Stepwise changes to a nanobody directed at a Bacillaceae core-binding domain

The starting design was a 113-residue nanobody (VHH) for which no definite position on the target could be modelled. The target was a core-binding (CB) domain-containing protein from Bacillaceae. All structures and binding effects described here were computed, and none was measured.

Target sequence: MNFHHAIDEFLLYLQVEKNYAANTLTGYAYDLKSLEQFLLAHNRPLDVSQLQTSTIRRFIQDQVLQHKISPKTVHRRISCLHSFSNFCLHEKLIETVYIHPSTLIINAFII

Starting nanobody: QVQLQESGGGLVQPGGSLRLSCAASGTTVSSYSMGWYRQAPGKERELVASIWRVGVTYYAESVEGRFTISRDNVKNTLYLQMNSLKPEDTAMYYCRDWYDSSWGQGTQVTVSS

In silico complex, binder last:
């Protein structure tokens, strides 16, 4: 699924089904946009298939080393990406593949 | 098919203000995440501001606090209010939805004394 479509569905889910406050949604939008910019800068597809441990680990390293973001911002971005990855997994946004019991896999990859 | 038309650009002095408009047809502006992009001569296009379906916004660091993205569902129009303009804001400005649009012709903003 296109990365922009997945983010849009995720933010709508958080607003409607989880009743997240506007401040949290705004912070998550910034976090996901920073991941998008990382993917573009490294010539990677803007697709939810990029939600892999190796890619996320590289993204966090880039944020800390090249952009020198604060530890508080790092923690928020990790929390956002964990929530987004779980959303994409539970919603089966890679729907051309077989159904997998995949929540534990995403937690292992992100944590 | 969505069609987007930018307008509202012009020549303005440093510290001045402009409001860009993006008229949409074939869709409603609230049905899509949308954004404003700009391209200065010899540079790549960069995202300036975006608004998501849920209504939350994002701004590039270079424009935060000075620019405001908004939409008017009655007029089916996306806006970019640009305040405290600087020469660095000189560029061709484009609106775009994130689902399926090509780049339009844009609207020129020139900030000079």
């Amino acid at each position: 699924m296109n990365f922009h479509h997945a983010i849009d569905e995720f933010l709508l889910y958080l607003q409607v089904e989880k009743n997240y406050a506007a401040n949290t949604l705004t912070g998550y939008a910034y976090d996901l946009k920073s991941l998008e910019q990382f993917l573009l800068a490294h010539n990677r597809p803007l697709d939810v298939s990029q939600l892999q441990t190796s890619t996320i680990r590289r993204f966090i390293q880039d944020q800390v080393l090249q952009h020198k973001i604060s530890p508080k911002t790092v923690h928020r971005r990790i929390s956002c990406l964990h929530s987004f990855s779980n959303f994409c997994l539970h919603e089966k946004l890679i729907e051309t593949v077989y159904i997998h019991p995949s929540t534990l896999i995403i937690n292992a990859f992100i944590i | 098919q969505v069609q987007l038309q930018e307008s509202g650009g012009g020549l303005v002095q440093p510290g001045g203000s402009l409001r860009l408009s993006c008229a949409a047809s074939g869709t409603t502006v609230s049905s899509y995440s949308m954004g404003w992009y700009r391209q200065a001569p010899g540079k790549e296009r960069e995202l300036v501001a975006s608004i998501w379906r849920v209504g939350v916004t994002y701004y590039a660091e270079s424009v935060e606090g000075r620019f405001t993205i908004s939409r008017d569902n009655v007029k089916n129009t996306l806006y970019l209010q640009m305040n405290s303009l600087k020469p660095e804001d000189t560029a061709m400005y484009y609106c775009r939805d994130w689902y399926d649009s090509s780049w339009g012709q844009g609207t020129q903003v020139t900030v000079s004394s």

Residues are numbered sequentially along each chain, without an antibody numbering scheme. Each step was made on, and compared with, the best design up to that point, called the parent.

Step 1. W52Y replaced a tryptophan in the nanobody's CDR2, which had no assignable contacts in the unplaced starting design. The change was predicted to improve binding and was carried forward. The nanobody now took a defined position, with Y52 against target I7, L11 and A29. The smaller ring probably fitted this hydrophobic patch more easily.

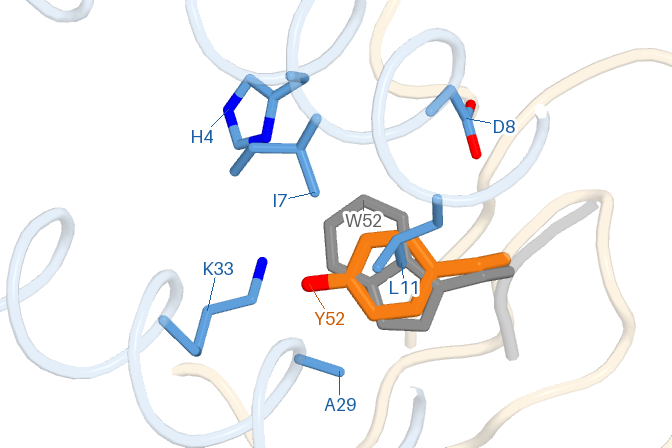
W52Y near target I7, L11 and A29, with the old side chain gray, the new one orange and target residues blue. These views use one predicted model apiece and draw its polar contacts as dashes; only those that persist from model to model count as bonds in the text.

Step 2. V54S and V56R changed two CDR2 valines, the first lying against target L11, L12 and Q15 and the second against L25 and T26. The pair was predicted to impair binding severely and was discarded. The variant could not be placed reliably. Polar groups were probably poor partners for the target's leucines, although either change could have been responsible.

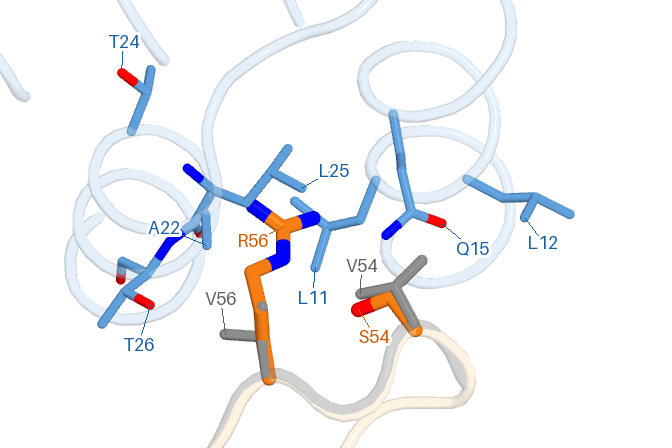
V54S and V56R laid onto the parent's pose, near target L11, L12, Q15, L25 and T26.

Step 3. W98F reduced the size of a CDR3 aromatic that touched target H4 and K33. It was predicted to be neutral, and the parent was retained. F98 kept the contact with H4 but not with K33, suggesting that the extra reach of tryptophan contributed little.

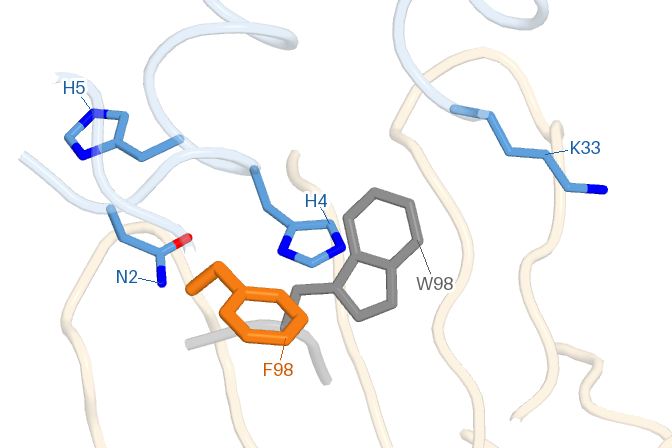
W98F beside target N2, H4, H5 and K33.

Step 4. V56K was combined with W98Y. In the parent, V56 rested on target L25 and T26, and W98 on H4 and K33. The variant was expected to be a much weaker binder and was dropped. It had no dependable pose. Since position 98 had accepted another aromatic, the charge placed beside target L25 was the likelier cause, though this pair could not establish that.

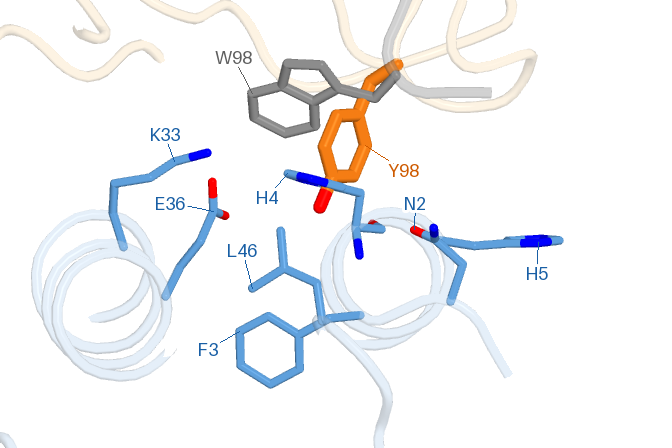
W98Y laid onto the parent's pose, near target H4, H5, K33 and E36.

Step 5. Y32N replaced a CDR1 tyrosine that only grazed target D8. This was predicted to boost binding, and the variant became the parent. N32 made no persistent contact, but nanobody R53 gained a salt bridge to D8, while nanobody S33 lost a backbone hydrogen bond to it. The benefit was probably indirect, with removal of the ring letting nearby residues rearrange around the aspartate.

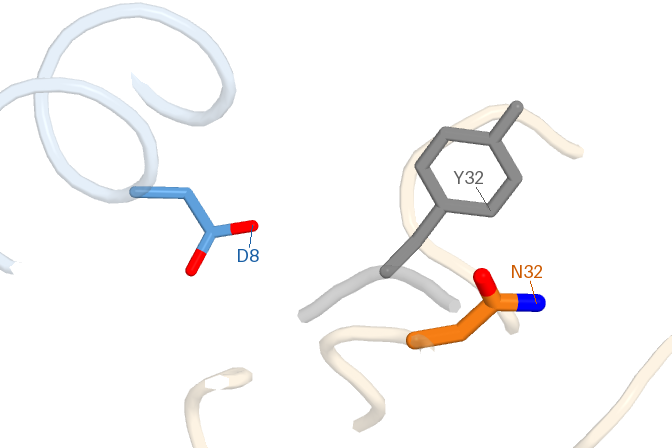
Y32N near target D8.

Step 6. V56K was tested alone, again replacing the valine that lay on target L25 and T26. It was predicted to be strongly deleterious and was not kept. The nanobody lost its defined position, so this change could have accounted for the result of step 4. A long, charged side chain apparently could not substitute for a compact nonpolar one here.

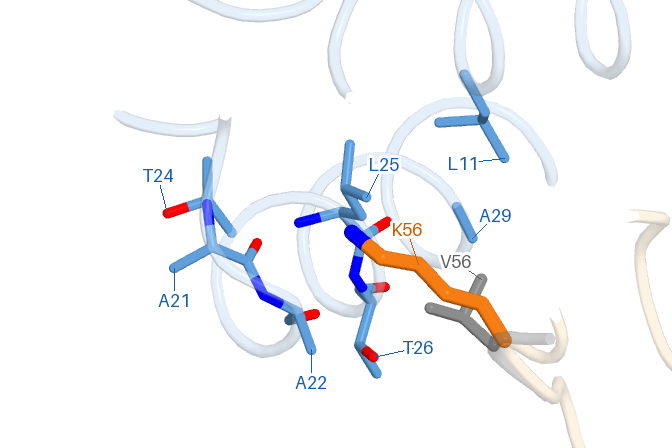
V56K laid onto the parent's pose, near target A22, L25, T26 and A29.

Step 7. S31M in CDR1 accompanied W98K in CDR3. Nanobody S31 had no stable contact, and W98 now touched only target H4. Together the changes were predicted to be beneficial, and both were carried forward. M31 brushed target D8, and K98 stayed against H4, though close to the like charge of target K33. Nanobody S33 regained its backbone hydrogen bond to D8 and Y99 came to rest on H4, while R53 lost its salt bridge to D8. Better seating around H4 and D8 may have outweighed these costs, but the step did not separate the two changes.

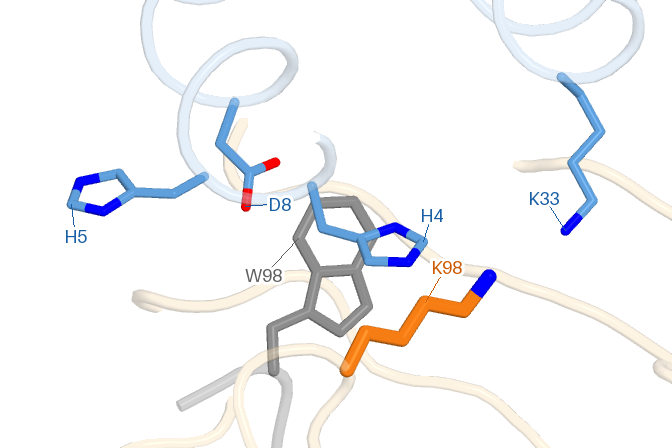
W98K among target H4, H5, D8 and K33.

Step 8. V54P and Y59F both altered CDR2. V54 contacted target L11, L12 and Q15, and Y59 formed a backbone hydrogen bond with target Y30. The combination was predicted to diminish binding sharply and was rejected. No convincing pose remained. Phenylalanine could in principle have kept a backbone bond, so suspicion fell on proline, which restricts the backbone and may have distorted the loop.

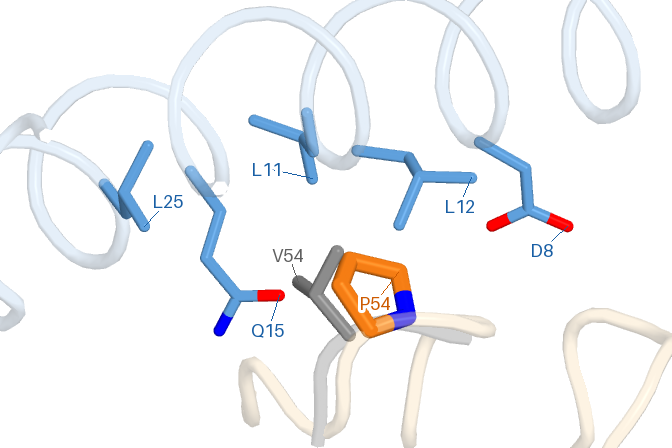
V54P near target D8, L11, L12, Q15 and L25.

Step 9. D100S removed a negative charge from a CDR3 position with no lasting target contact. It was predicted to leave binding essentially unchanged and was not adopted. Serine made no lasting contact either, as suited a position outside the interface.

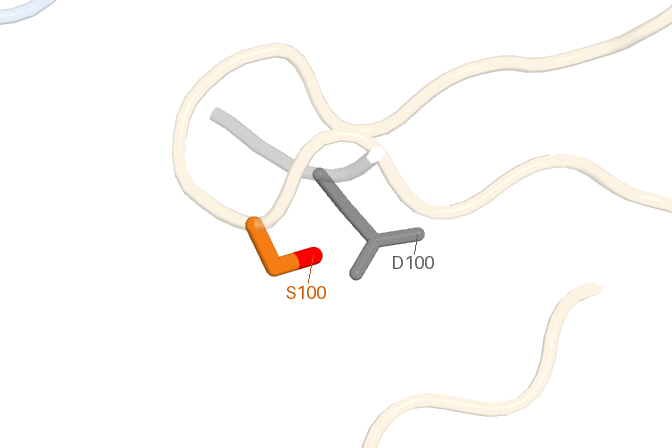
D100S, with no target residue close enough to be drawn.

Step 10. R53H was paired with T57L in CDR2. R53 lay against target D8, formed a backbone hydrogen bond with it and made a salt bridge to E9, whereas T57 only skimmed target T26 and Y30. The variant was expected to be a far weaker binder, and the parent stood. Its position on the target was unresolved. Histidine, shorter and mostly uncharged, would be a poor partner for E9, although leucine may also have contributed.

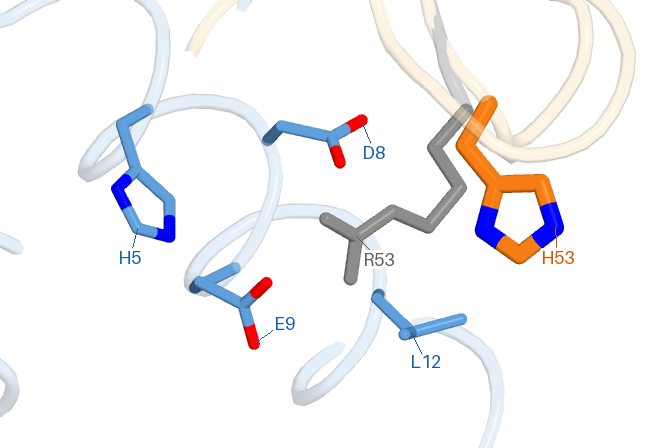
R53H near target H5, D8, E9 and L12.

Step 11. Y58I and Y59V replaced adjacent CDR2 tyrosines. Y58 lay on target Y30 and K33, and Y59 made the backbone hydrogen bond to Y30. The pair was predicted to improve binding and entered the parent. I58 kept both contacts and added target A29, while V59 preserved the backbone bond. Nanobody V56 renewed its contact with target T26, and K98 was no longer close to target K33. The smaller, β-branched residues may have let this stretch sit closer to the helix, though neither could be credited alone.

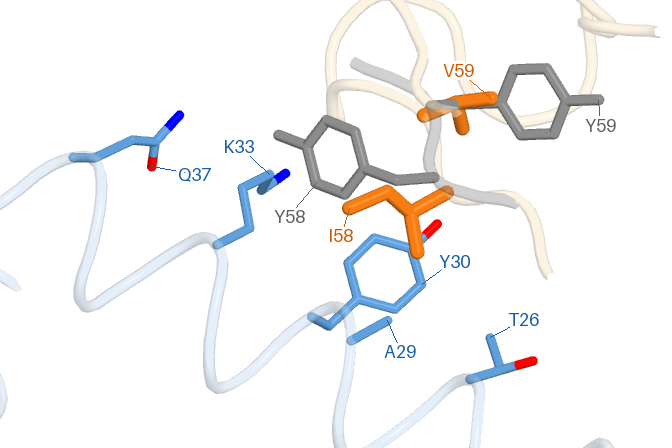
Y58I and Y59V beside target T26, A29, Y30, K33 and Q37.

Step 12. V54Y and V56N replaced the nanobody valines covering target L11, L12 and Q15, and L25 and T26, respectively. They were predicted to be highly deleterious and were discarded. The model no longer settled on a pose. Tyrosine may have been too bulky for the first site, or asparagine too polar for the second.

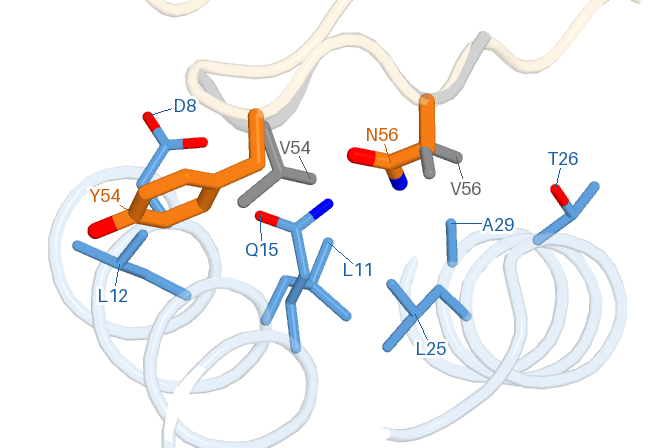
V54Y and V56N laid onto the parent's pose, near target L11, L12, Q15, L25 and T26.

Step 13. Y52N and R53S shortened two CDR2 neighbours. Y52 covered target I7, L11 and A29, and R53 engaged D8 and E9. The pair was predicted to impair binding greatly and was set aside. The variant could not be positioned with confidence. It lacked both the ring over the hydrophobic patch and the charge facing the acidic pair, and either loss might have sufficed.

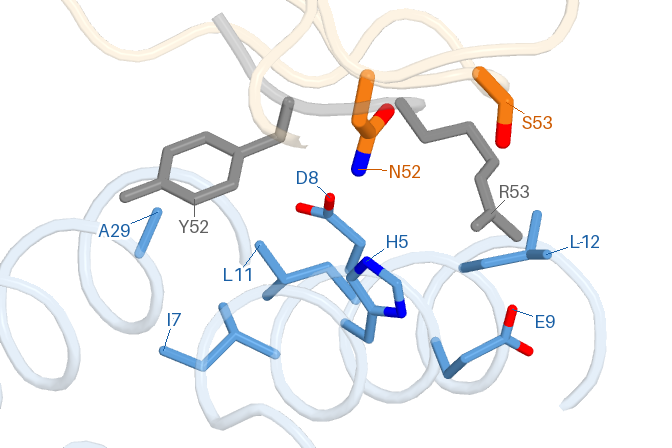
Y52N and R53S near target I7, D8, E9, L11 and A29.

Step 14. K98W restored the original CDR3 residue in place of the lysine lying on target H4. The reversion was predicted to diminish binding markedly, so lysine stayed. W98 still touched H4, and nanobody Y52 and R53 gained a contact and a salt bridge, respectively, with target D8. However, nanobody S33 lost both its hydrogen bonds to D8, and Y99 left H4. This largely reversed the rearrangement of step 7, suggesting that lysine helped by allowing S33 and Y99 to seat.

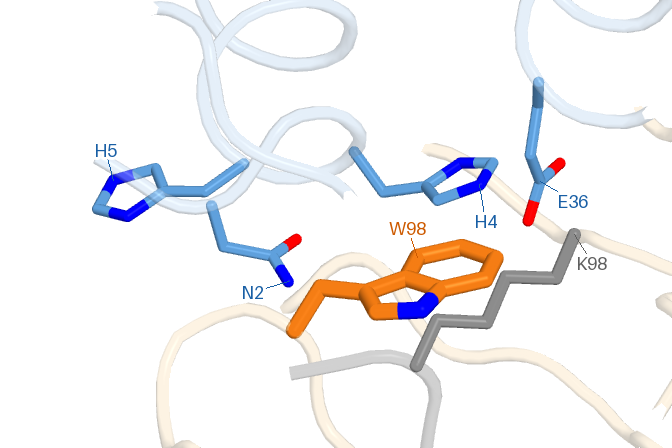
K98W near target N2, H4, H5 and E36.

Step 15. R53Y exchanged the CDR2 arginine that contacted target D8 and paired with E9. This variant was expected to be a much weaker binder and was not retained. Y53 kept the backbone hydrogen bond and packing with D8 and even reached target L12, but the salt bridge was gone. Added nonpolar contact apparently could not replace a positive charge beside two acidic residues.

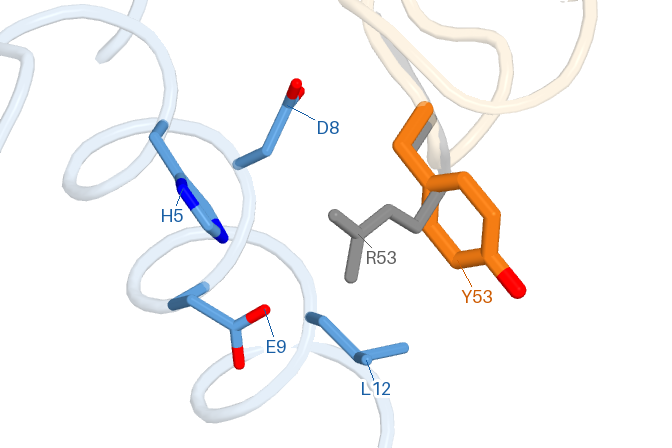
R53Y beside target H5, D8, E9 and L12.

Step 16. Y52F removed the hydroxyl from the CDR2 ring resting on target I7, L11 and A29. It was predicted to be neutral, and tyrosine remained in the parent. F52 touched the same residues, implying that the ring supplied the useful interaction.

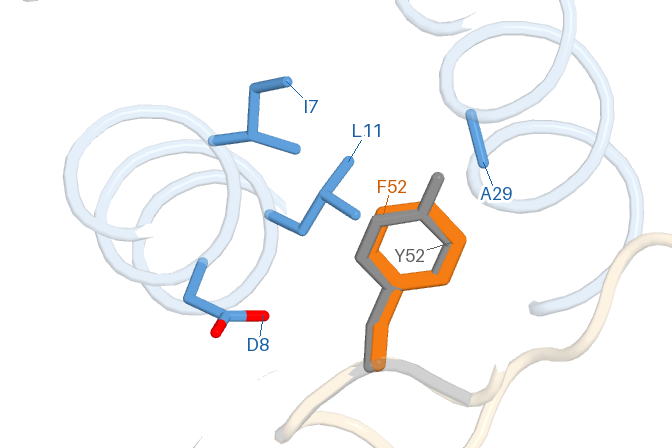
Y52F near target I7, D8, L11 and A29.

Step 17. Y52W was combined with K98N. Nanobody Y52 lay on target I7, L11 and A29, and K98 on H4. The changes were predicted to impair binding substantially and were rejected. W52 kept I7 and L11 but traded A29 for H4. N98 touched H4 and added a backbone hydrogen bond to it, while nanobody S33 lost a hydrogen bond to target D8. A poorer fit of the larger ring would agree with step 1, but the loss of lysine may also have mattered.

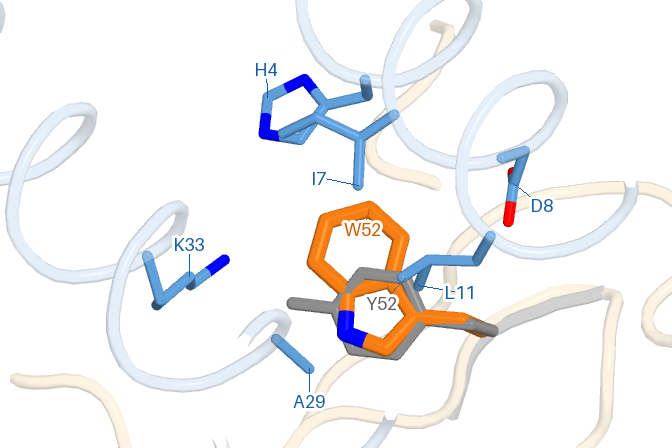
Y52W among target H4, I7, D8, L11, A29 and K33.

Step 18. Y52I and V56L placed aliphatic residues at the CDR2 positions contacting target I7, L11 and A29, and L25 and T26, respectively. The pair was predicted to be severely deleterious and was not kept. No reliable pose was found. Both new residues were hydrophobic, so shape was the probable problem: isoleucine lacks a flat ring, and leucine extends further than valine.

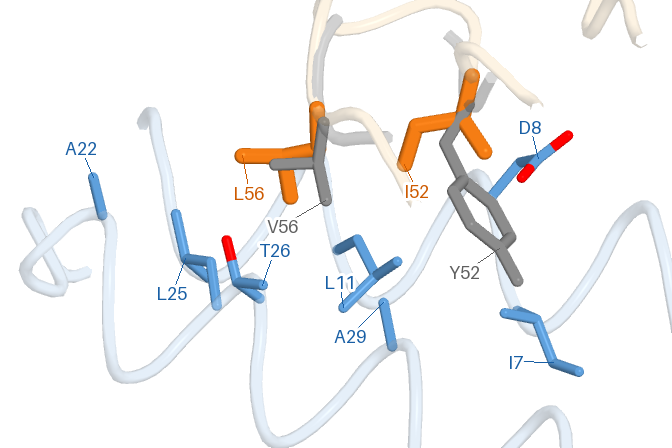
Y52I and V56L near target I7, L11, A22, L25, T26 and A29.

The best design overall came from step 11 and carried S31M, Y32N, W52Y, Y58I, Y59V and W98K. It had a confidently modelled interface and was expected to be a far stronger binder than the starting design.

Final nanobody: QVQLQESGGGLVQPGGSLRLSCAASGTTVSMNSMGWYRQAPGKERELVASIYRVGVTIVAESVEGRFTISRDNVKNTLYLQMNSLKPEDTAMYYCRDKYDSSWGQGTQVTVSS

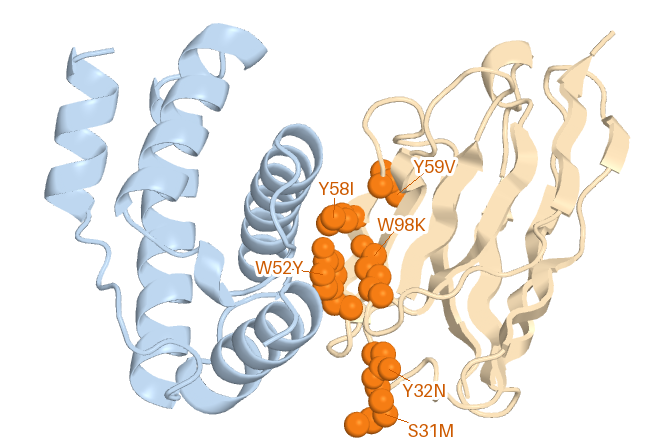
The final complex, with the target pale blue, the nanobody pale orange and side chains that differ from the start as orange spheres.

The predictions favored a binder that covered the target's helical surface mainly with CDR2, using closely fitted nonpolar side chains. Nanobody position 52 suited tyrosine or phenylalanine over target I7, L11 and A29. Valine was favored at 54, against target L11, L12 and Q15, and at 56, against L25 and T26. Every variant altering either valine lost its pose, although only V56K was tested alone. Nanobody I58 on target A29, Y30 and K33, the V59 backbone bond to Y30, and framework L47 on K33 completed this side.

At the polar end, the predictions favored arginine at nanobody position 53 to pair with target E9, S33 to hydrogen-bond with D8, and Y99 to lie on H4, H5 and D8 while also bonding to D8. Lysine at nanobody position 98, against H4, appeared to support this arrangement. Asparagine was preferred to tyrosine at nanobody position 32, and position 100 accepted aspartate or serine. The predictions argued against tryptophan at nanobody positions 52 and 98, a positive charge at 56, and trading the charge at 53 for extra packing.